Engineer: One target residue stands out at this site: a glutamate in a strand, facing two arginines and two aspartates of the binder at once. The target is a YciI family protein from Mucilaginibacter, perhaps only one domain of it, and the binder is a nanobody. Both are numbered sequentially along the chains shown.

Target: MTPVSAYKEPHHVMLVFEEKETVNPQHTCINERVNYYENLKNRGKVLLSGNFWNQAHDFIIVYVSSDTELEQIIDNDPAVRNNLLELVKAMPF

Starting nanobody: QVQLVESGGGLVQVGGSLRLSCVVSGSISYISVMGWYRQAPGKRREMVADINNHGVANYAGSVKGRFTISRDNAKKTSYLQMNNVKPEDTGVYYCRLDSLGRYWGQGTQVTVSS

Analyst: That glutamate is Glu86. In the starting model, binder Arg96 and Arg102 form salt bridges with it, while binder Asp50 and Asp98 sit close by with the same charge as Glu86. Everything here, structures and outcomes alike, is computed by a prediction model; no assay has measured any of it.

Engineer: The first step pairs Val56→Ala + Arg96→Asn. Val56, in CDR2, packs against target Asn83 and hydrogen-bonds to it through its own backbone; Arg96, in CDR3, holds Glu86. What is the net effect on predicted binding?

Analyst: A large net loss, so the starting design remains the running best. The model finds no reliable placement for either new side chain. Asparagine has no charge to offer Glu86, and that may contribute, but the pair can't be split into separate effects.

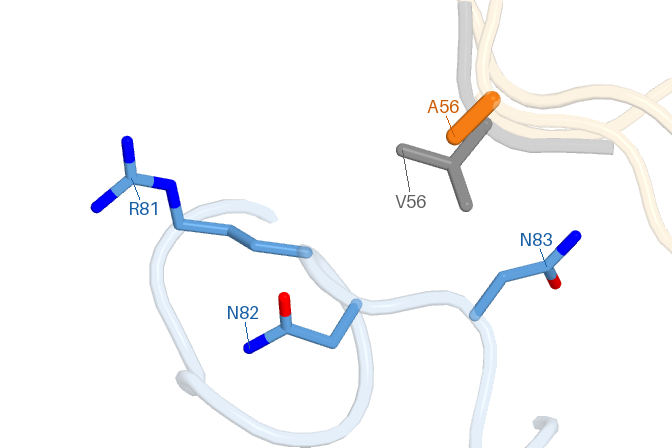
Val56→Ala near target Arg81, Asn82 and Asn83, laid onto the earlier design's pose; old side chain gray, new one orange, target residues blue. Here and below, any dashes link polar atoms that lie close in one sampled model; the text follows the consensus of the predictions, so the two can differ.

Engineer: Next is Ile31→Val, in CDR1. Ile31 makes no steady contact with the target. True or false: relative to the running best, this replacement would favor binding?

Analyst: False; it is predicted to disfavor binding, and by a wide margin. The running best is unchanged. The variant has no trustworthy pose, and the contacts don't explain why so small a trim should cost so much.

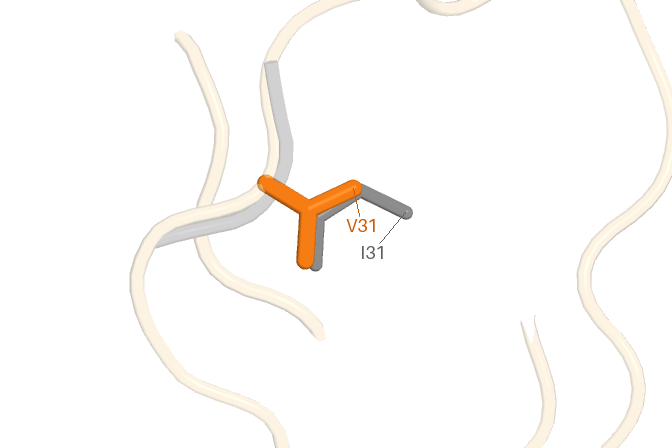
Ile31→Val laid onto the earlier design's pose, with no target residue close enough to be drawn.

Engineer: The following step is Ile51→Thr + Arg102→Glu. Ile51, in CDR2, only grazes Asn83, while Arg102, in CDR3, has its salt bridge with Glu86. Would the pair be worth keeping?

Analyst: No, predicted binding declines with it, and both replacements are dropped. Neither new residue is placed with confidence. A likely contributor is charge: Glu102 would put a negative group near Glu86, where a positive one had been. The share owed to Thr51 is unknown.

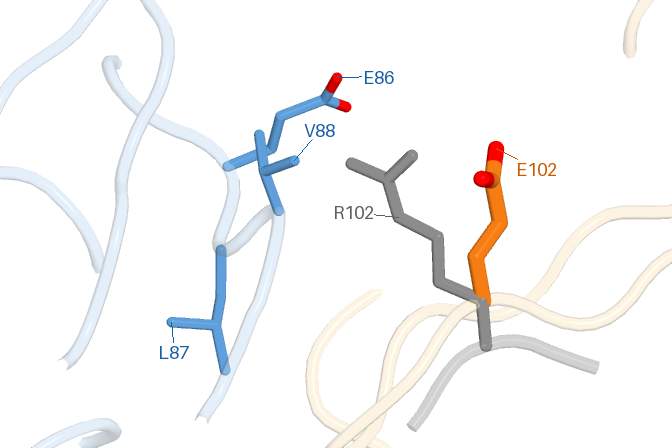
Arg102→Glu beside target Glu86, Leu87 and Val88.

Engineer: Now two CDR2 neighbors, Asn52→Ile + Asn53→His. The Asn52 side chain hydrogen-bonds to the backbone of target Val80 and Arg81 and packs on Asn83; Asn53 hydrogen-bonds to target Asp75. Should they go into the affinity-maturation round?

Analyst: No; together they seem to undermine binding badly, by prediction. The running best keeps both asparagines. No dependable contacts can be read for the new pair. Isoleucine can't hydrogen-bond through its side chain, which may be part of the problem.

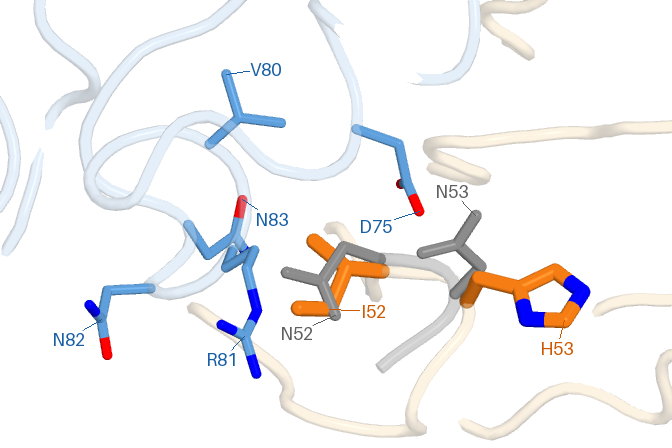
Asn52→Ile + Asn53→His near target Asp75, Val80, Arg81, Asn82 and Asn83, laid onto the earlier design's pose.

Engineer: Back to position 56, this time alone: Val56→Thr. The valine still packs on Asn83 and bonds to it through its backbone. Verdict?

Analyst: Detrimental, by prediction, so Val56 stays. The new pose is too uncertain to read. Threonine is close to valine in size but more polar, so the spot may prefer a nonpolar side chain.

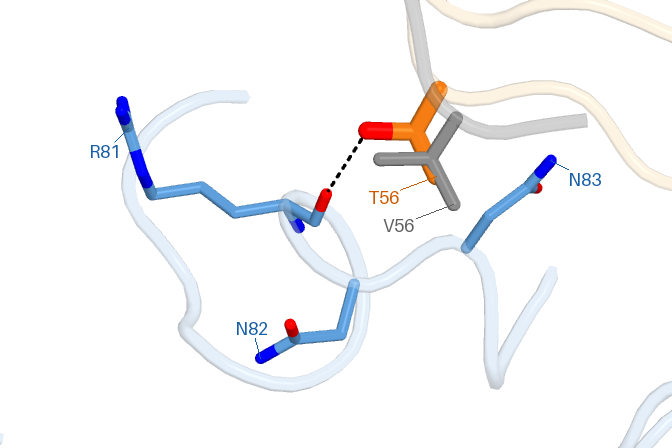
Val56→Thr near target Arg81, Asn82 and Asn83.

Engineer: Position 102 returns with Arg102→Lys. The arginine has the salt bridge with Glu86. If this were the only difference from the running best, would predicted binding remain the same?

Analyst: No, it would increase. Lys102 is carried forward in a new running best. It keeps the salt bridge with Glu86, and its side chain adds a hydrogen bond to the backbone of target Leu87 and packing on Val88. The likely reason is that lysine retains the positive charge while fitting this strand better.

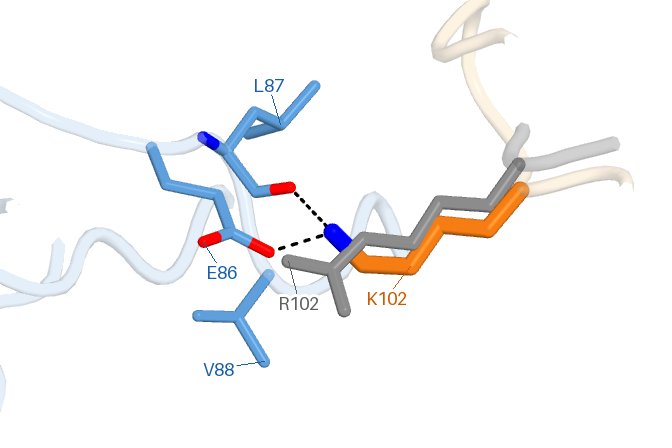
Arg102→Lys beside target Glu86, Leu87 and Val88.

Engineer: On that new background, take Asp50→Glu + Asn52→Tyr. Asp50 has a salt bridge with target Lys20 and a hydrogen bond to Asn83; Asn52 reaches the backbone of Val80 and Arg81 and packs on Asn83. What is the net effect?

Analyst: A large net loss in predicted binding; neither replacement is kept. The model is unsure where both new residues go. Both side chains are larger than those they replace, so crowding is a plausible cause, though the two aren't separated.

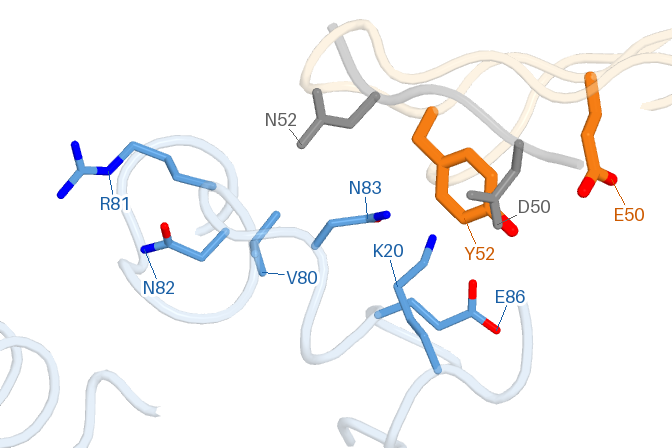
Asp50→Glu + Asn52→Tyr near target Lys20, Val80, Arg81, Asn82, Asn83 and Glu86.

Engineer: The next step joins CDR1 and CDR3: Tyr30→Asn + Leu100→Phe. Tyr30 now packs on target Glu71 and Asp75 and hydrogen-bonds to Asp75; Leu100 packs on target Leu70. True or false: the pair would favor binding?

Analyst: False; it is predicted to disfavor binding strongly. Tyr30 and Leu100 remain. No firm pose emerges. Asparagine is much smaller than tyrosine and may give up packing on the helix, but Phe100 could be equally to blame.

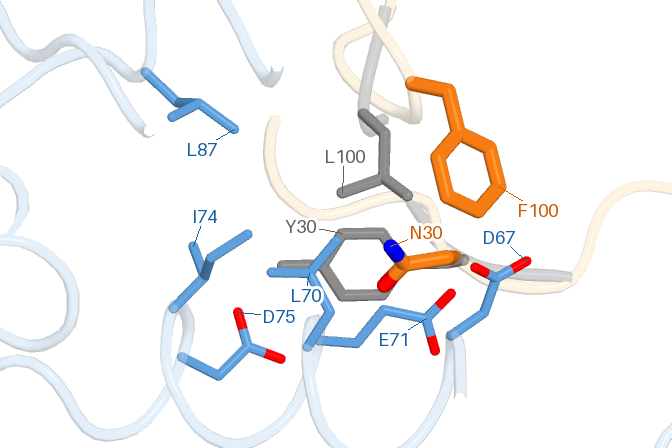
Tyr30→Asn + Leu100→Phe near target Asp67, Leu70, Glu71, Ile74, Asp75 and Leu87, laid onto the earlier design's pose.

Engineer: Tyr30→Phe + His54→Arg, then. Tyr30 has the contacts just described; the His54 side chain, in CDR2, hydrogen-bonds to the backbone of Asp75 and packs on target Arg81. Worth keeping?

Analyst: No, predicted binding declines sharply with it, and the running best stands. Neither new contact set is reliable. One possible reason is Arg54, which would bring a second positive charge toward Arg81; Phe30, lacking tyrosine's hydroxyl, may matter too.

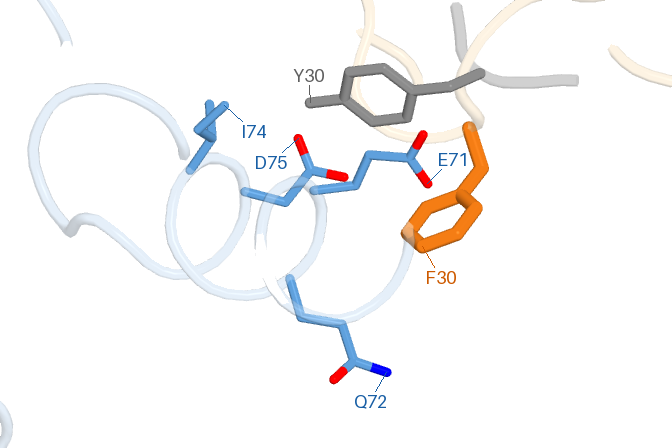
Tyr30→Phe near target Glu71, Gln72, Ile74 and Asp75, laid onto the earlier design's pose.

Engineer: Ile31→Val comes up again, now with Lys102 in place. Ile31 still has no steady target contact. Should it go into the affinity-maturation round?

Analyst: No; it again seems to undermine binding by a large predicted margin, and Ile31 stays. The pose is again unconvincing, and again the contacts offer no explanation.

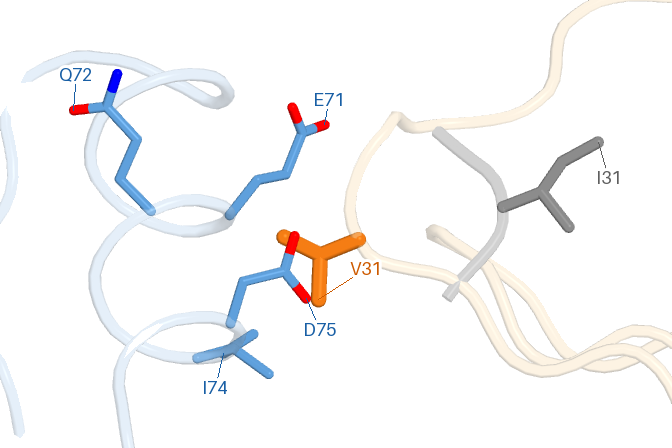
Ile31→Val near target Glu71, Gln72, Ile74 and Asp75, laid onto the earlier design's pose.

Engineer: A third residue for position 56: Val56→Gln. Valine's packing on Asn83 and its backbone hydrogen bond there are unchanged. Verdict?

Analyst: Strongly detrimental, by prediction; valine is retained. Gln56 can't be placed with any certainty. It is both longer and more polar than valine, and either property could disturb a compact, nonpolar contact.

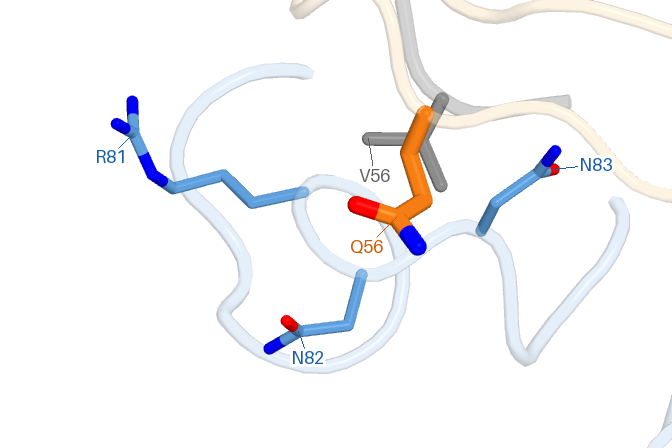
Val56→Gln near target Arg81, Asn82 and Asn83.

Engineer: Tyr59→Trp sits at the end of CDR2, where the tyrosine just brushes target Thr22. If this were the only difference, would predicted binding remain the same?

Analyst: Yes, it would remain about the same, so the replacement isn't carried forward. Trp59 lightly touches target Val23 and Asn24 instead, while Lys102 loses its packing on Val88. One weak contact traded for others probably changes little at this edge.

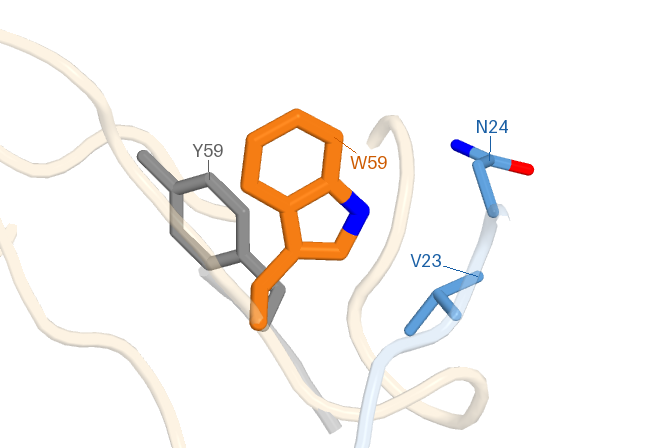
Tyr59→Trp near target Val23 and Asn24.

Engineer: Val33→Ile is a CDR1 replacement. Val33 makes only slight contact with target Lys20. What is the net effect?

Analyst: A large net loss in predicted binding, leaving Val33 in the running best. The variant's pose isn't dependable. So light a contact doesn't account for the loss; the slightly larger side chain may simply not fit.

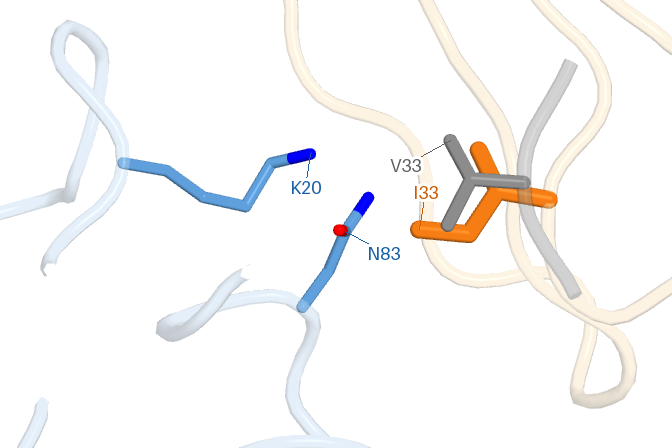
Val33→Ile near target Lys20 and Asn83.

Engineer: Tyr30→Phe returns with a different partner, Arg96→Tyr. Tyr30 packs on Glu71 and Asp75 with a hydrogen bond to Asp75, and Arg96 has its salt bridge with Glu86. True or false: this pair would favor binding?

Analyst: False; it is predicted to disfavor binding by a wide margin, and neither replacement is adopted. The new contacts can't be trusted. Tyr96 would lack the positive charge that suits Glu86, a likely contributor, but Phe30 is present too.

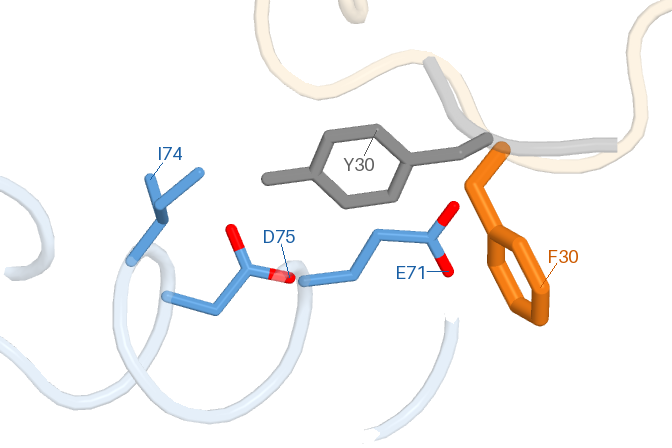
Tyr30→Phe near target Glu71, Ile74 and Asp75, laid onto the earlier design's pose.

Engineer: His54→Lys + Asn58→Tyr stays within CDR2. His54 bonds to the backbone of Asp75 and packs on Arg81; the Asn58 side chain bonds to the backbone of Asn83 and packs there. Worth keeping?

Analyst: No, predicted binding falls heavily, and both original residues stay. The model commits to no clear arrangement. Lys54 would put like charge near Arg81, which may hurt, while the bulk of Tyr58 is another candidate.

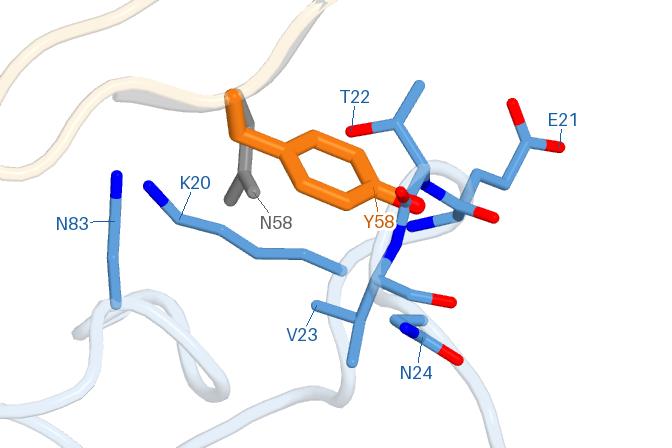
Asn58→Tyr near target Lys20, Glu21, Thr22, Val23, Asn24 and Asn83, laid onto the earlier design's pose.

Engineer: The next step is Tyr30→Trp + Ser99→Gly. Tyr30 has its packing and hydrogen bond at the Glu71 and Asp75 helix; Ser99, in CDR3, makes only a faint contact with Leu87. Should the pair go into the affinity-maturation round?

Analyst: No; it seems to undermine binding severely, by prediction. Tyr30 and Ser99 are kept. Neither replacement has a credible pose. Tryptophan keeps the aromatic character but is bulkier, so size may be an issue; glycine's added flexibility is another possibility.

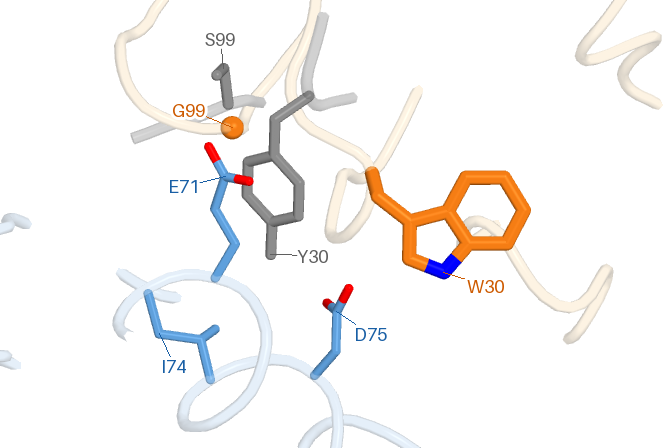
Tyr30→Trp + Ser99→Gly near target Glu71, Ile74 and Asp75, laid onto the earlier design's pose.

Engineer: Arg96→Phe tests that arginine alone, with its salt bridge to Glu86 at stake. Verdict?

Analyst: Detrimental, by prediction, so Arg96 remains. This time the contacts are readable: Phe96 has no steady target contact. Lys102 also loses its hydrogen bond to the Leu87 backbone and its packing on Val88, though His54 gains a hydrogen bond to Arg81. An uncharged ring probably can't replace the attraction to Glu86.

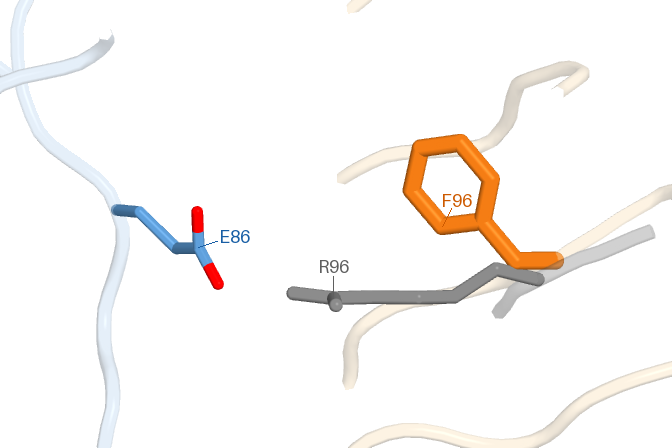
Arg96→Phe beside target Glu86.

Engineer: Tyr30→Lys + Asp98→Asn changes charge at two places. Tyr30 packs on Glu71 and Asp75 and bonds to Asp75; Asp98 sits near Glu86 with the same charge. If these were the only differences, would predicted binding remain the same?

Analyst: No, it would increase, and both replacements enter the running best. Lys30 packs on Glu71, Gln72 and Asp75, and the Asn98 side chain hydrogen-bonds to the Leu87 backbone. Ile31 now packs on Glu71, Ile74 and Asp75. In exchange, Asn53 loses its bond to Asp75, and His54 and Lys102 lose theirs to the backbones of Asp75 and Leu87. Both changes make the binder less negative near target acids, a plausible shared reason, but their effects aren't separated.

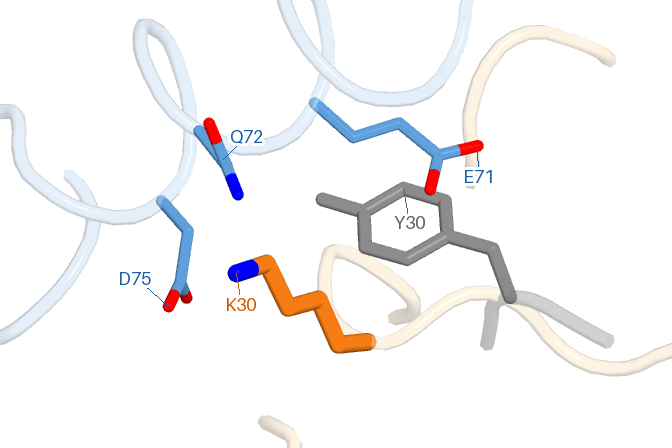
Tyr30→Lys near target Glu71, Gln72 and Asp75, with the old binder laid onto the new pose.

Engineer: Which design is best overall, then?

Analyst: The one carrying Lys30, Asn98 and Lys102. It is predicted to be far better than the start, with moderate confidence in its modelled interface.

Final nanobody: QVQLVESGGGLVQVGGSLRLSCVVSGSISKISVMGWYRQAPGKRREMVADINNHGVANYAGSVKGRFTISRDNAKKTSYLQMNNVKPEDTGVYYCRLNSLGKYWGQGTQVTVSS

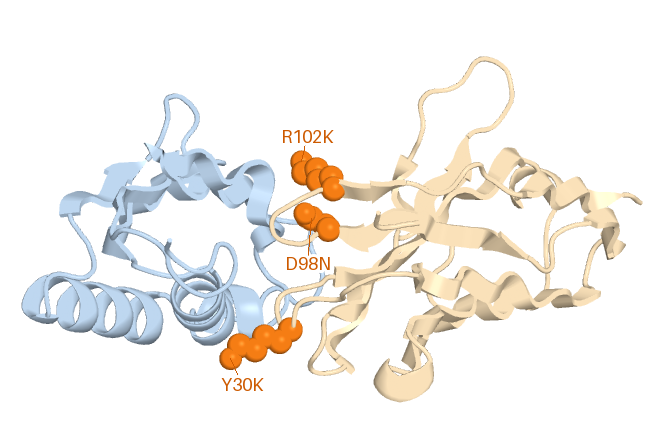
The whole final complex, target pale blue and binder pale orange, with the side chains that differ from the start as orange spheres.

Engineer: What does this target want from a binder?

Analyst: The predictions favor positive charge facing Glu86. Keep Arg96, since phenylalanine alone weakens predicted binding there, and prefer lysine to arginine at 102. Avoid acids nearby: Glu102 fared poorly, though alongside Thr51, and Asn98 replaced an aspartate in a winning pair.

At the acidic helix patch of Glu71 and Asp75, Lys30 is favored, with its own share of the gain unsettled. Asparagine, phenylalanine and tryptophan at 30 all appeared in losing pairs.

Around Asn83, keep a compact, nonpolar valine at 56; threonine and glutamine each lose alone, and alanine loses in a pair. Asn52 and Asn58 offer side chains that bond to target backbone, and Asp50 pairs with Lys20. Their replacements, like those of His54 near Arg81 and Leu100 on Leu70, failed only in combinations, so keeping the originals is the cautious choice.

Leave Ile31 and Val33 alone too: even tiny changes there carry large predicted losses that the contacts don't explain. Position 59 looks more forgiving, at least toward tryptophan.